# Minibinder design against an Aphanomyces core-binding domain protein

The target was the core-binding (CB) domain-containing protein from Aphanomyces, possibly a single domain of it.

Target sequence: MDRANKVYQKELKRFLDFLGRADELNDPNFAEATLLDVTPEDIRRYFNLKAFGTIAPTPESLPTHARANSLKYVKKMLSAFMPRRMILWDEIRREGNPTRSPVVNDVIKLGMKCYTIVHRVF

Starting binder sequence: SMTLSDMLKVLKEIKEAVENGGDIDPHMFALDEIMDNVPDEDLEAEMIEALMELDDPNASKEEKLKQVDEAIKAVEEEIKKRGESGGSTLN

This is the structural model for those sequences.
């Protein structure tokens, strides 16, 4: 459990750094509710950066960075910190766990599809 | 079900591929299947750390090898721990 906690915290710090919020982990007022304003779009941009090296990939972009398998593990780790962890994201109400949204799942699926195409074209 | 020995074999294949500048992708597919069956959270975290370093295009060969070696050591220690307890495989 101690190693898992360290790895999970490290990934949360990377994500918060991406959002320009890295110092919030050191804030004594940091609480679970601090992350209520994280959106599926925030996570999509992070995943796009990790997979494609850009927050705004085109249909022609190839996933030259993180593979889709890594993205599903990042989803698992970030999900553990979200204030409404067990609640699927509701797009109409804009509430719930933003990692558990169609937007995030679609990025992971796209990465897996592109990965297979790139490595099977030989 | 996959075994700890299977995990160790895949990790050593990845290590060899990284050392030789070879293609790690087939081994990464195998590793992903193994990850679905890792029962220990601390072992899983060690494997995730190695996988993410291997996927980082900016990570050096030495950084990748360090993480793979740490994963190998973690699997070897789990094998020893379960052998001392009378267990020998993942369930």
């Amino acid at each position: 459990m101690d190693r898992a906690n360290k790895v999970y915290q490290k990934e949360l710090k990377r994500f918060l750094d991406f959002l320009g919020r890295a110092d919030e982990l050191n804030d004594p007022n940091f609480a679970e509710a601090t992350l209520l304003d994280v959106t599926p779009e925030d996570i999509r941009r992070y995943f796009n950066l990790k997979a494609f090296g850009t927050i705004a990939p085109t249909p022609e972009s190839l996933p030259t960075h993180a593979r889709a398998n890594s993205l599903k593990y990042v989803k698992k780790m970030l999900s553990a910190f979200m204030p409404r962890r067990m609640i699927l994201w509701d797009e109409i109400r804009r509430e719930g766990n933003p990692t558990r949204s169609p937007v995030v799942n679609d990025v992971i699926k796209l990465g897996m599809k592109c990965y297979t195409i790139v490595h099977r074209v030989f | 079900s996959m075994t700890l020995s299977d995990m160790l074999k895949v990790l050593k294949e990845i290590k060899e591929a990284v050392e030789n500048g070879g293609d790690i992708d087939p081994h990464m597919f195998a590793l992903d299947e193994i990850m679905d069956n890792v029962p220990d959270e601390d072992l899983e975290a060690e494997m995730i750390e190695a996988l993410m370093e291997l996927d980082d295009p900016n990570a050096s060969k030495e950084e990748k090898l360090k993480q793979v070696d740490e994963a190998i050591k973690a699997v070897e220690e789990e094998i020893k721990k379960r052998g001392e307890s009378g267990g020998s495989t993942l369930n």

All structures and binding effects described here were computed, and none was tested by experiment.

## 1. Ala45Val

With Ala45Val, the modelled complex seemed more loosely bound, so the starting design remained the template, the best design so far. Ala45, in the binder's third helix, had rested against target Arg3, Ala4 and Val7. The variant had no reliable pose, but a branched side chain may be too bulky for so close an approach between helices.

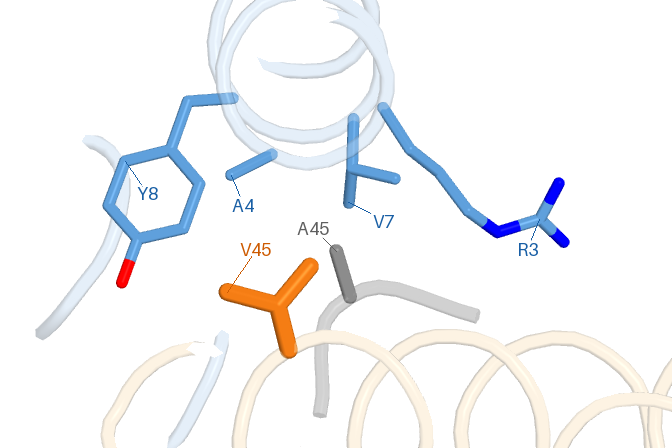
Ala45Val near target Arg3, Ala4, Val7 and Tyr8, with the old side chain gray, the new one orange and target residues blue. Throughout, dashed lines are the polar contacts of just the one model drawn; the text goes by what most predictions agree on, which may be fewer bonds.

## 2. Phe29Arg

The Phe29Arg variant was predicted to engage the target more strongly than the template did, and replaced it. Phe29, in the binder's second helix, had lain against target Tyr115, whereas arginine only grazed target Thr116. These contacts did not explain the gain.

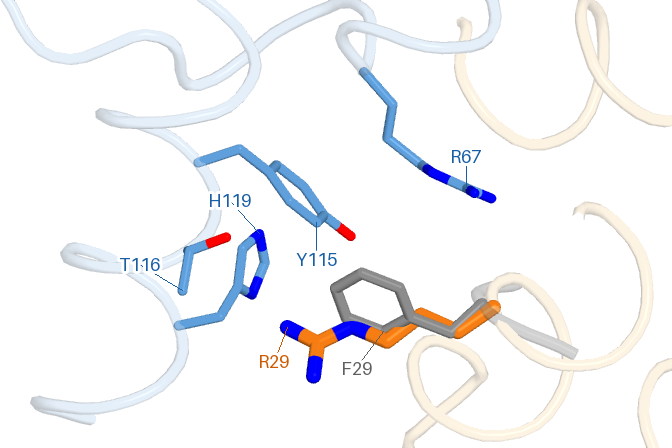
Phe29Arg near target Arg67, Tyr115, Thr116 and His119.

## 3. Leu51Tyr and Met52Leu

Together, Leu51Tyr and Met52Leu greatly stabilized the predicted complex, and both entered the template. In the third helix, Leu51 had touched target Tyr73, and tyrosine extended that contact to Asn69 and Ser70. Position 52 kept target Val74 while exchanging Met77 for Ser70, and binder Arg29 settled against target Tyr115. Broader coverage of the target helix by the aromatic ring plausibly helped, though neither substitution was tried alone.

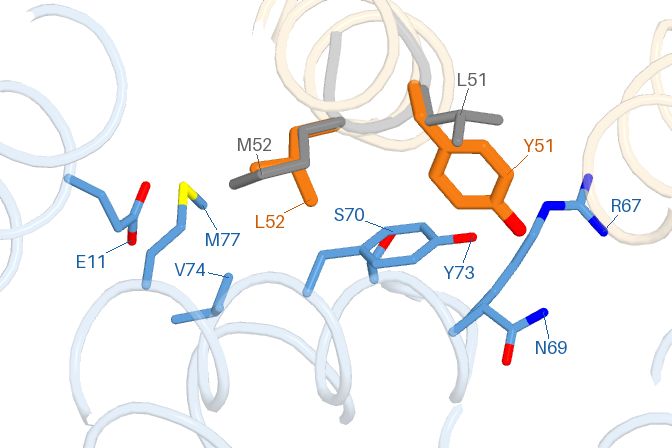
Leu51Tyr and Met52Leu near target Glu11, Arg67, Asn69, Ser70, Tyr73, Val74 and Met77.

## 4. Glu49Asp

The binding prediction for Glu49Asp was essentially no change, and the template kept its glutamate. The shorter acid in the third helix still touched target Val7 and formed the salt bridge to Lys10, suggesting that either length served. Elsewhere, binder Glu77 replaced Glu46 as the partner of target Arg3, and binder Pro57 left target His65.

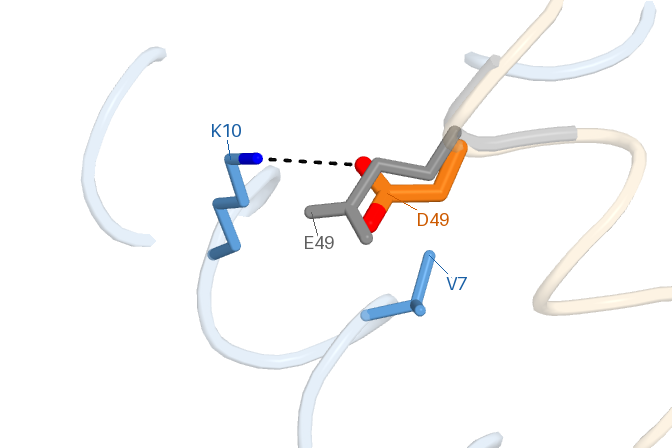
Glu49Asp near target Val7 and Lys10.

## 5. Met28Gln

The next substitution was Met28Gln. It badly hurt predicted binding and was dropped. Met28, in the second helix, had leaned on target Arg67. Glutamine kept that contact and added a hydrogen bond, but binder Arg29 lost target Tyr115. Nonpolar packing along the arginine may have been worth more than another polar partner.

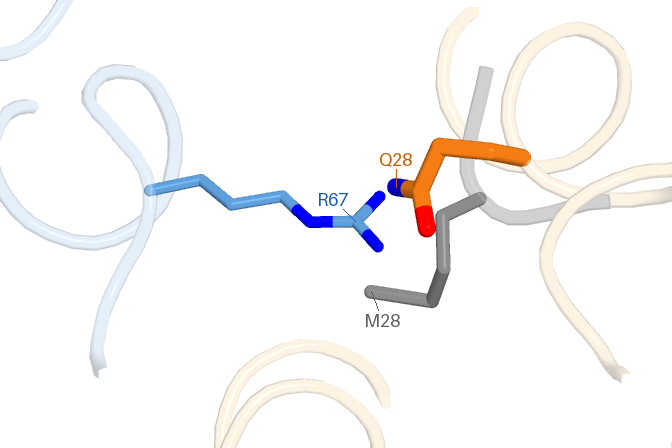
Met28Gln beside target Arg67.

## 6. Ala45Trp and Glu46Phe

With Ala45Trp and Glu46Phe, the modelled complex seemed far more loosely bound, and neither was kept. Tryptophan retained target Ala4, lost Val7, reached Lys76 and Met77, and hydrogen-bonded to Tyr8. Phenylalanine still touched target Arg3 but could not form the glutamate's salt bridge. Nearby, binder Asp42 lost its hydrogen bonds to the backbone of target Met1 and Ala4. The added bulk probably cost more in polar interactions than it returned in packing.

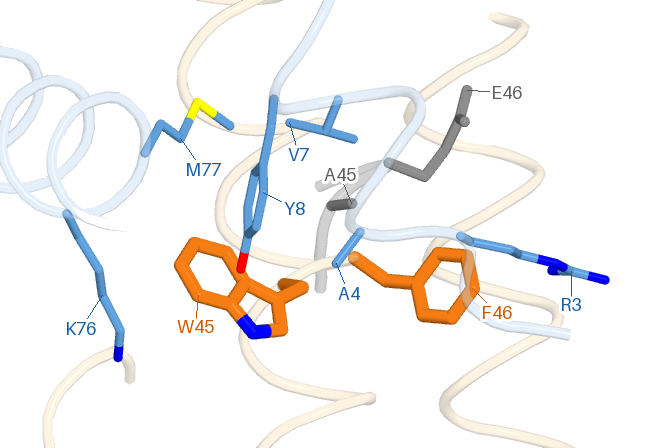
Ala45Trp and Glu46Phe near target Arg3, Ala4, Val7, Tyr8, Lys76 and Met77.

## 7. Asp25Glu and Asp55Tyr

The variant carrying Asp25Glu and Asp55Tyr was predicted to engage the target much less strongly than the template, which stayed unchanged. Both aspartates, one from the second helix and one from the third, had formed salt bridges with target Arg67. Glu25 kept its bridge while exchanging target His119 for a hydrogen bond to Tyr115. Tyr55 still hydrogen-bonded to Arg67 but gave up the charge pairing and the bonds to that residue's backbone and to Ser70. This loss was a likely cause, although the partner substitution may have contributed.

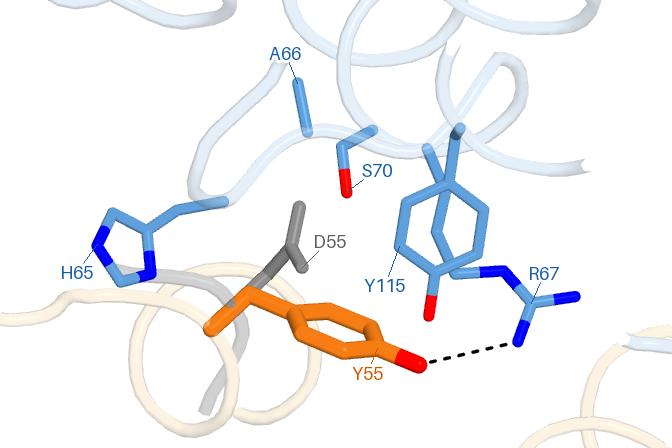
Asp55Tyr near target His65, Ala66, Arg67, Ser70 and Tyr115.

## 8. Asp25Tyr and Asp55Ser

Asp25Tyr with Asp55Ser greatly destabilized the predicted complex, and the pair was discarded. Neither position could now form a salt bridge with target Arg67. Tyr25 lay against target His65 and Tyr115, while Ser55 touched Ala66 and Arg67 without the aspartate's hydrogen bonds. Binder Asp32 gained polar contacts with target Lys72 and Tyr73, but these apparently could not make up for stripping the acids from Arg67.

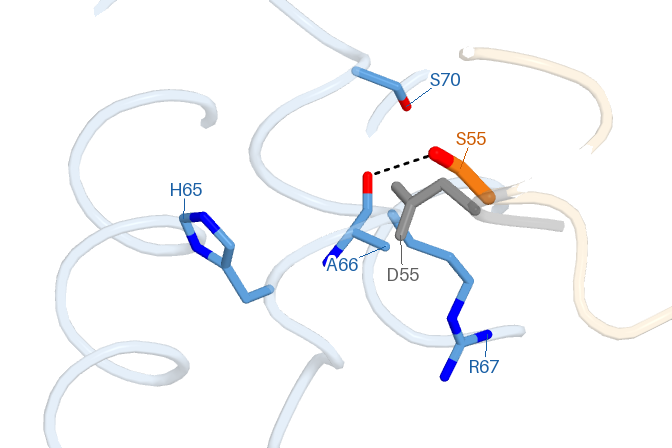
Asp55Ser near target His65, Ala66, Arg67 and Ser70.

## 9. Asp32Arg

The computed binding call for Asp32Arg was a large loss, so the template stood. Asp32, in the second helix, had hydrogen-bonded to target Asn69, which arginine merely touched. Binder Met28, Arg29 and Asp55 also lost packing contacts. A long, positive side chain was probably ill suited to a surface bearing target Arg67 and Lys72.

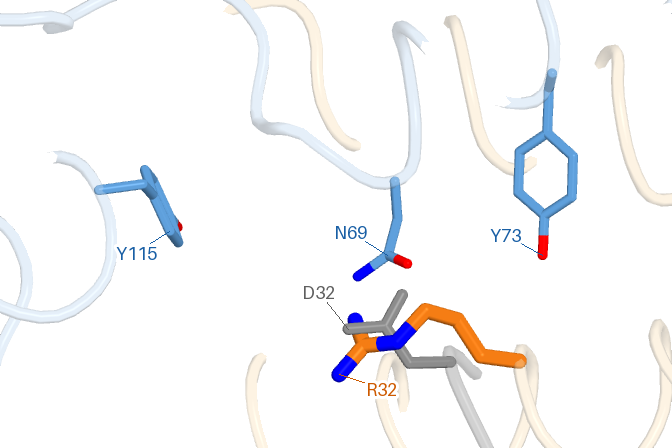
Asp32Arg near target Asn69, Tyr73 and Tyr115.

## 10. Tyr51Thr

This step introduced Tyr51Thr. It sharply weakened predicted binding and was not retained. Tyrosine had spanned target Asn69, Ser70 and Tyr73, a stretch that the small threonine presumably could not cover. No dependable pose emerged to confirm this, but the result supported a role for the ring in step 3.

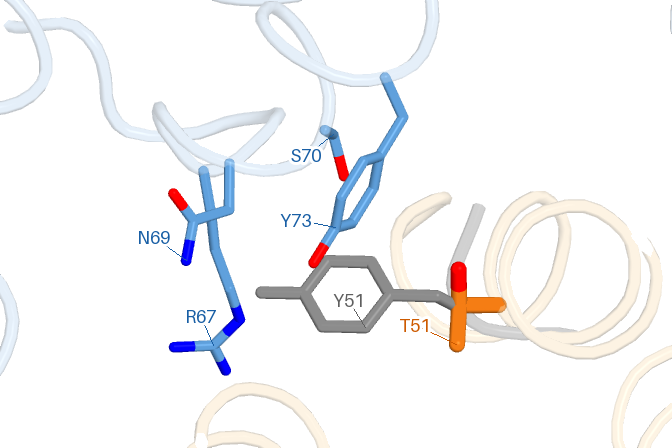
Tyr51Thr laid onto the template's pose, near target Arg67, Asn69, Ser70 and Tyr73.

## 11. Asp32Arg and Leu52Glu

With Asp32Arg and Leu52Glu, the modelled complex seemed much more loosely bound, and the template was unchanged. Asp32 had bonded to target Asn69, and Leu52 had sat against target Ser70 and Val74. The variant's placement was too uncertain to assign new contacts. A charge beside valine could be costly, but Asp32Arg had already caused a large predicted loss alone, leaving the glutamate's effect unknown.

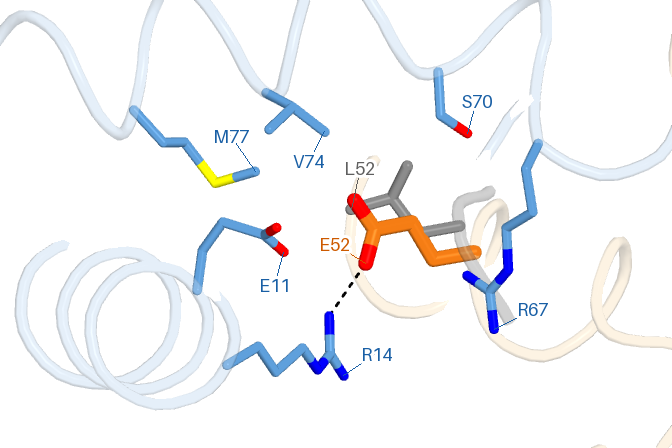
Leu52Glu near target Glu11, Arg14, Arg67, Ser70, Val74 and Met77.

## 12. Ala45Ser and Leu52Lys

The Ala45Ser and Leu52Lys variant was predicted to engage the target far less strongly than the template did, and was set aside. The binder shifted, with Ser45 keeping target Val7 but trading Ala4 for Met1. Lys52 lay across target Val74 and Met77 and formed a salt bridge with Glu11, yet also approached the positive Arg14. Repulsion there, or added polarity at either nonpolar contact, could have accounted for the loss.

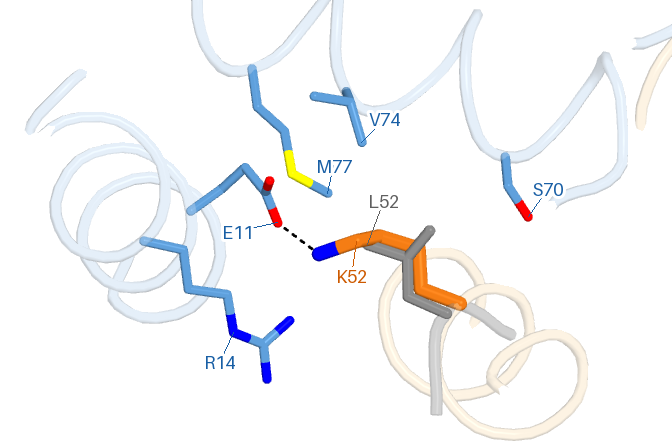
Leu52Lys near target Glu11, Arg14, Ser70, Val74 and Met77.

## 13. Asp42Val and Gln67Trp

Asp42Val with Gln67Trp destabilized the predicted complex, and neither was carried forward. Asp42, early in the third helix, had hydrogen-bonded to the backbone of target Met1 and Ala4. Valine, whose side chain cannot do so, made no consistent contact. In the binder's fourth helix, Gln67 had only brushed target Lys10, and tryptophan reached Val7. That new packing may have been too little to offset the missing bonds.

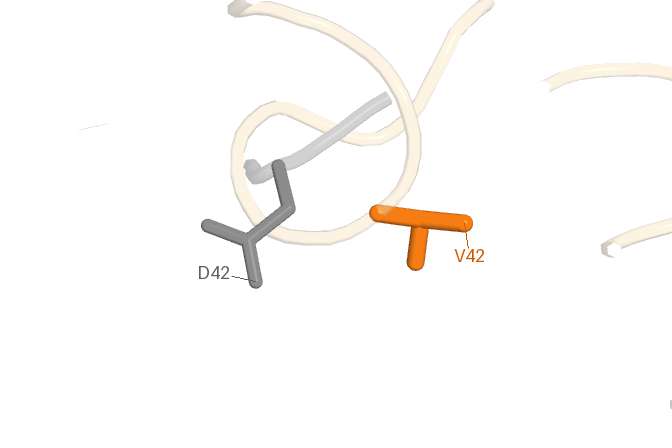
Asp42Val, with the old binder laid onto the new pose and no target residue close enough to draw.

## 14. Asp42Asn and Pro57Glu

The computed binding call for Asp42Asn with Pro57Glu was a gain, and both joined the template. Asparagine lost target Met1 but, unlike valine, preserved the Arg3 contact and the bond to the Ala4 backbone. In the loop after the third helix, Pro57 had simply touched target His65, whereas glutamate also hydrogen-bonded to it and reached Phe122. Binder Arg29 gained a bond to the backbone of target Tyr115, while nearing the like-charged Arg67. The new contacts offered a plausible explanation, but the credit could not be divided between the substitutions.

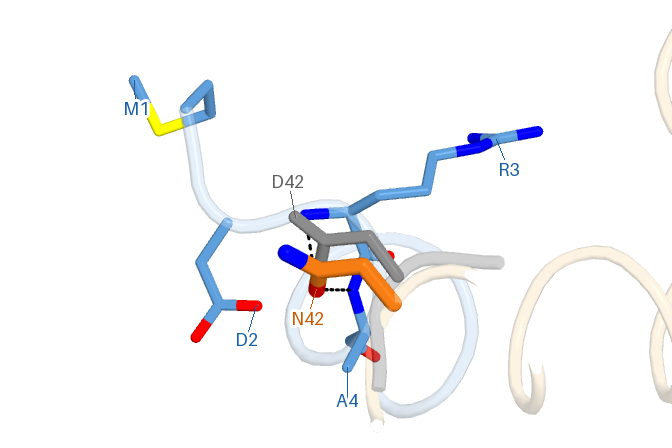
Asp42Asn near target Met1, Asp2, Arg3 and Ala4.

## 15. Asp25Tyr and Glu44Tyr

Next came Asp25Tyr and Glu44Tyr. They greatly reduced predicted binding and were left out. Asp25 had paired with target Arg67, hydrogen-bonded to His119 and touched Arg120, while Glu44, in the third helix, had paired with target Lys76. The tyrosines only rested against Arg67 and Lys76, respectively. As in step 8, neutral side chains seemed a poor exchange for acids facing basic residues.

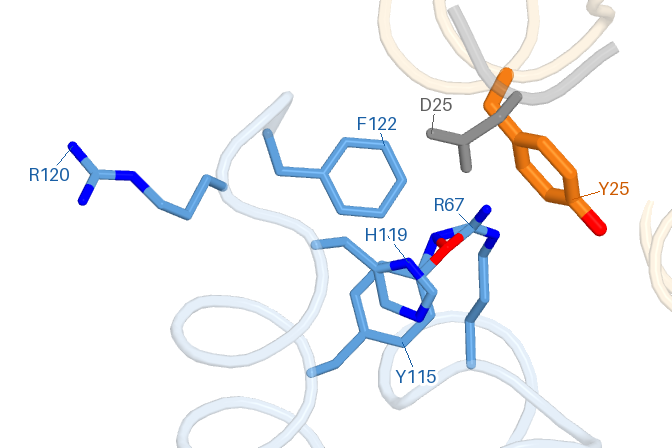
Asp25Tyr near target Arg67, Tyr115, His119, Arg120 and Phe122.

## 16. Ala45Ile and Tyr51His

With Ala45Ile and Tyr51His, the modelled complex seemed far more loosely bound, so the template remained. Ala45 had fitted against target Ala4 and Val7, and Tyr51 had covered target Arg67, Asn69, Ser70 and Tyr73. The variant could not be placed with confidence. Crowding by isoleucine and reduced coverage by histidine would echo steps 1 and 10, and either could have been responsible.

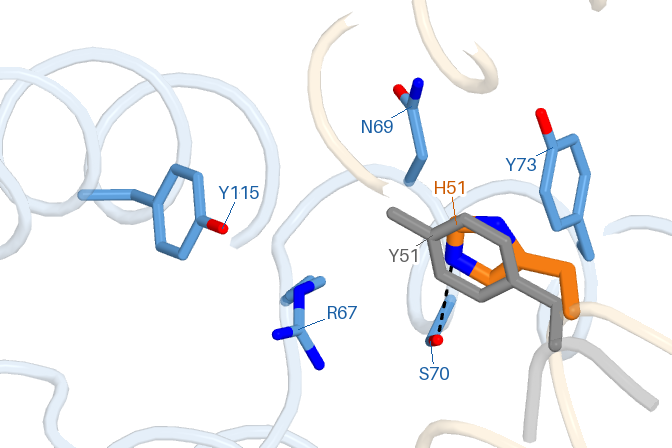
Tyr51His near target Arg67, Asn69, Ser70, Tyr73 and Tyr115.

## 17. Ile24Val and Arg29Met

The variant with Ile24Val and Arg29Met was predicted to engage the target less strongly than the template, and was not adopted. In the second helix, the shorter Val24 lost isoleucine's contact with target Phe122. Arg29 had hydrogen-bonded to the backbone of target Tyr115 and Val118, whereas methionine only skimmed Tyr115. These losses apparently outweighed any relief from removing a positive charge near target Arg67.

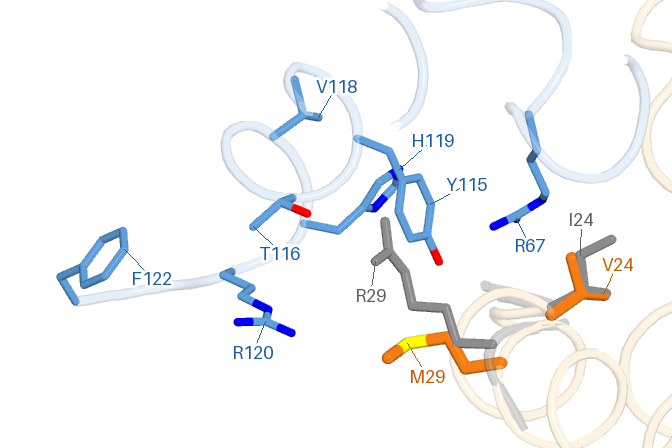
Ile24Val and Arg29Met near target Arg67, Tyr115, Thr116, Val118, His119, Arg120 and Phe122.

## 18. Asp23Ser

Asp23Ser left the predicted stability of the complex about the same, and the template kept its aspartate. Asp23, in the loop before the second helix, had hydrogen-bonded to target His119, while serine made only glancing contact with target Arg120 and Val121. The bond seemed dispensable, perhaps because it lay at the edge of the interface.

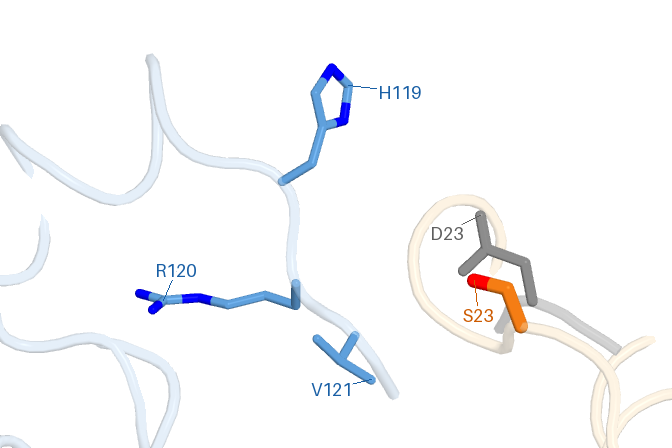
Asp23Ser near target His119, Arg120 and Val121.

## 19. Glu53Asp and Asp55Arg

The computed binding call for Glu53Asp with Asp55Arg was a large loss, and neither was kept. Position 53 made no consistent target contact with either acid. Arg55 touched only target Ala66, abandoning the aspartate's bonds to Arg67 and Ser70, and binder Asp25 and Met28 also lost their hold on Arg67. Charge reversal beside that arginine was the likelier cause.

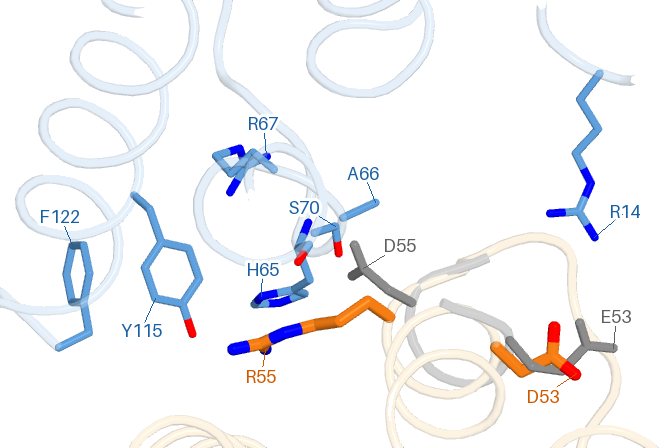
Glu53Asp and Asp55Arg near target Arg14, His65, Ala66, Arg67, Ser70, Tyr115 and Phe122.

## The final design and what the target favors

The best design came from step 14 and carried Phe29Arg, Asp42Asn, Leu51Tyr, Met52Leu and Pro57Glu. It had a confidently modelled interface and was predicted to bind far better than the starting design.

Final binder sequence: SMTLSDMLKVLKEIKEAVENGGDIDPHMRALDEIMDNVPDENLEAEMIEAYLELDDENASKEEKLKQVDEAIKAVEEEIKKRGESGGSTLN

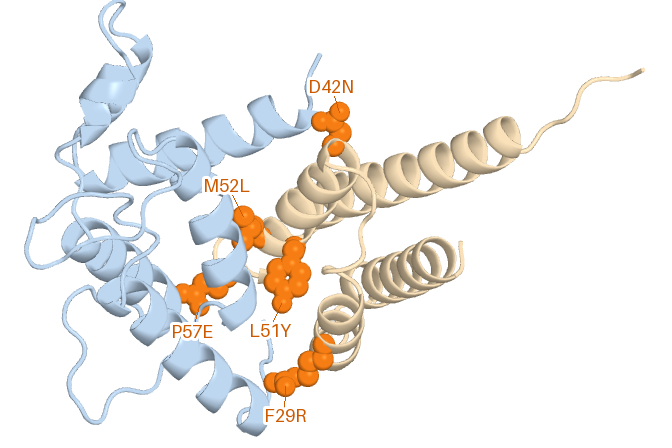
The final complex, with the target pale blue, the binder pale orange and side chains that differ from the start shown as orange spheres.

The predictions favored acids facing the target's basic residues, especially binder Asp25 and Asp55 around target Arg67, although these were only varied in paired substitutions. Binder Met28 was preferred to glutamine against the same arginine. Asp32 near target Asn69 and the salt bridges from Glu44, Glu46 and Glu49 to target Lys76, Arg3 and Lys10 completed this pattern.

Along the binder's third helix, the models favored a small alanine at 45, a broad tyrosine at 51 and a nonpolar leucine at 52, with the untested Ile48 against target Tyr73 and Met77. Around this core, they favored hydrogen-bonding side chains at 29, 42 and 57, with Ile24 reaching target Phe122. Serine at 23 and aspartate at 49 were tolerated.

The changes to avoid, on these predictions, were bulk at 45, a smaller side chain at 51, positive charge at 32 or 55 and, less certainly, charge at 52. Added contacts did not rescue variants that gave up the polar interactions around target Arg67 or the target's first helix.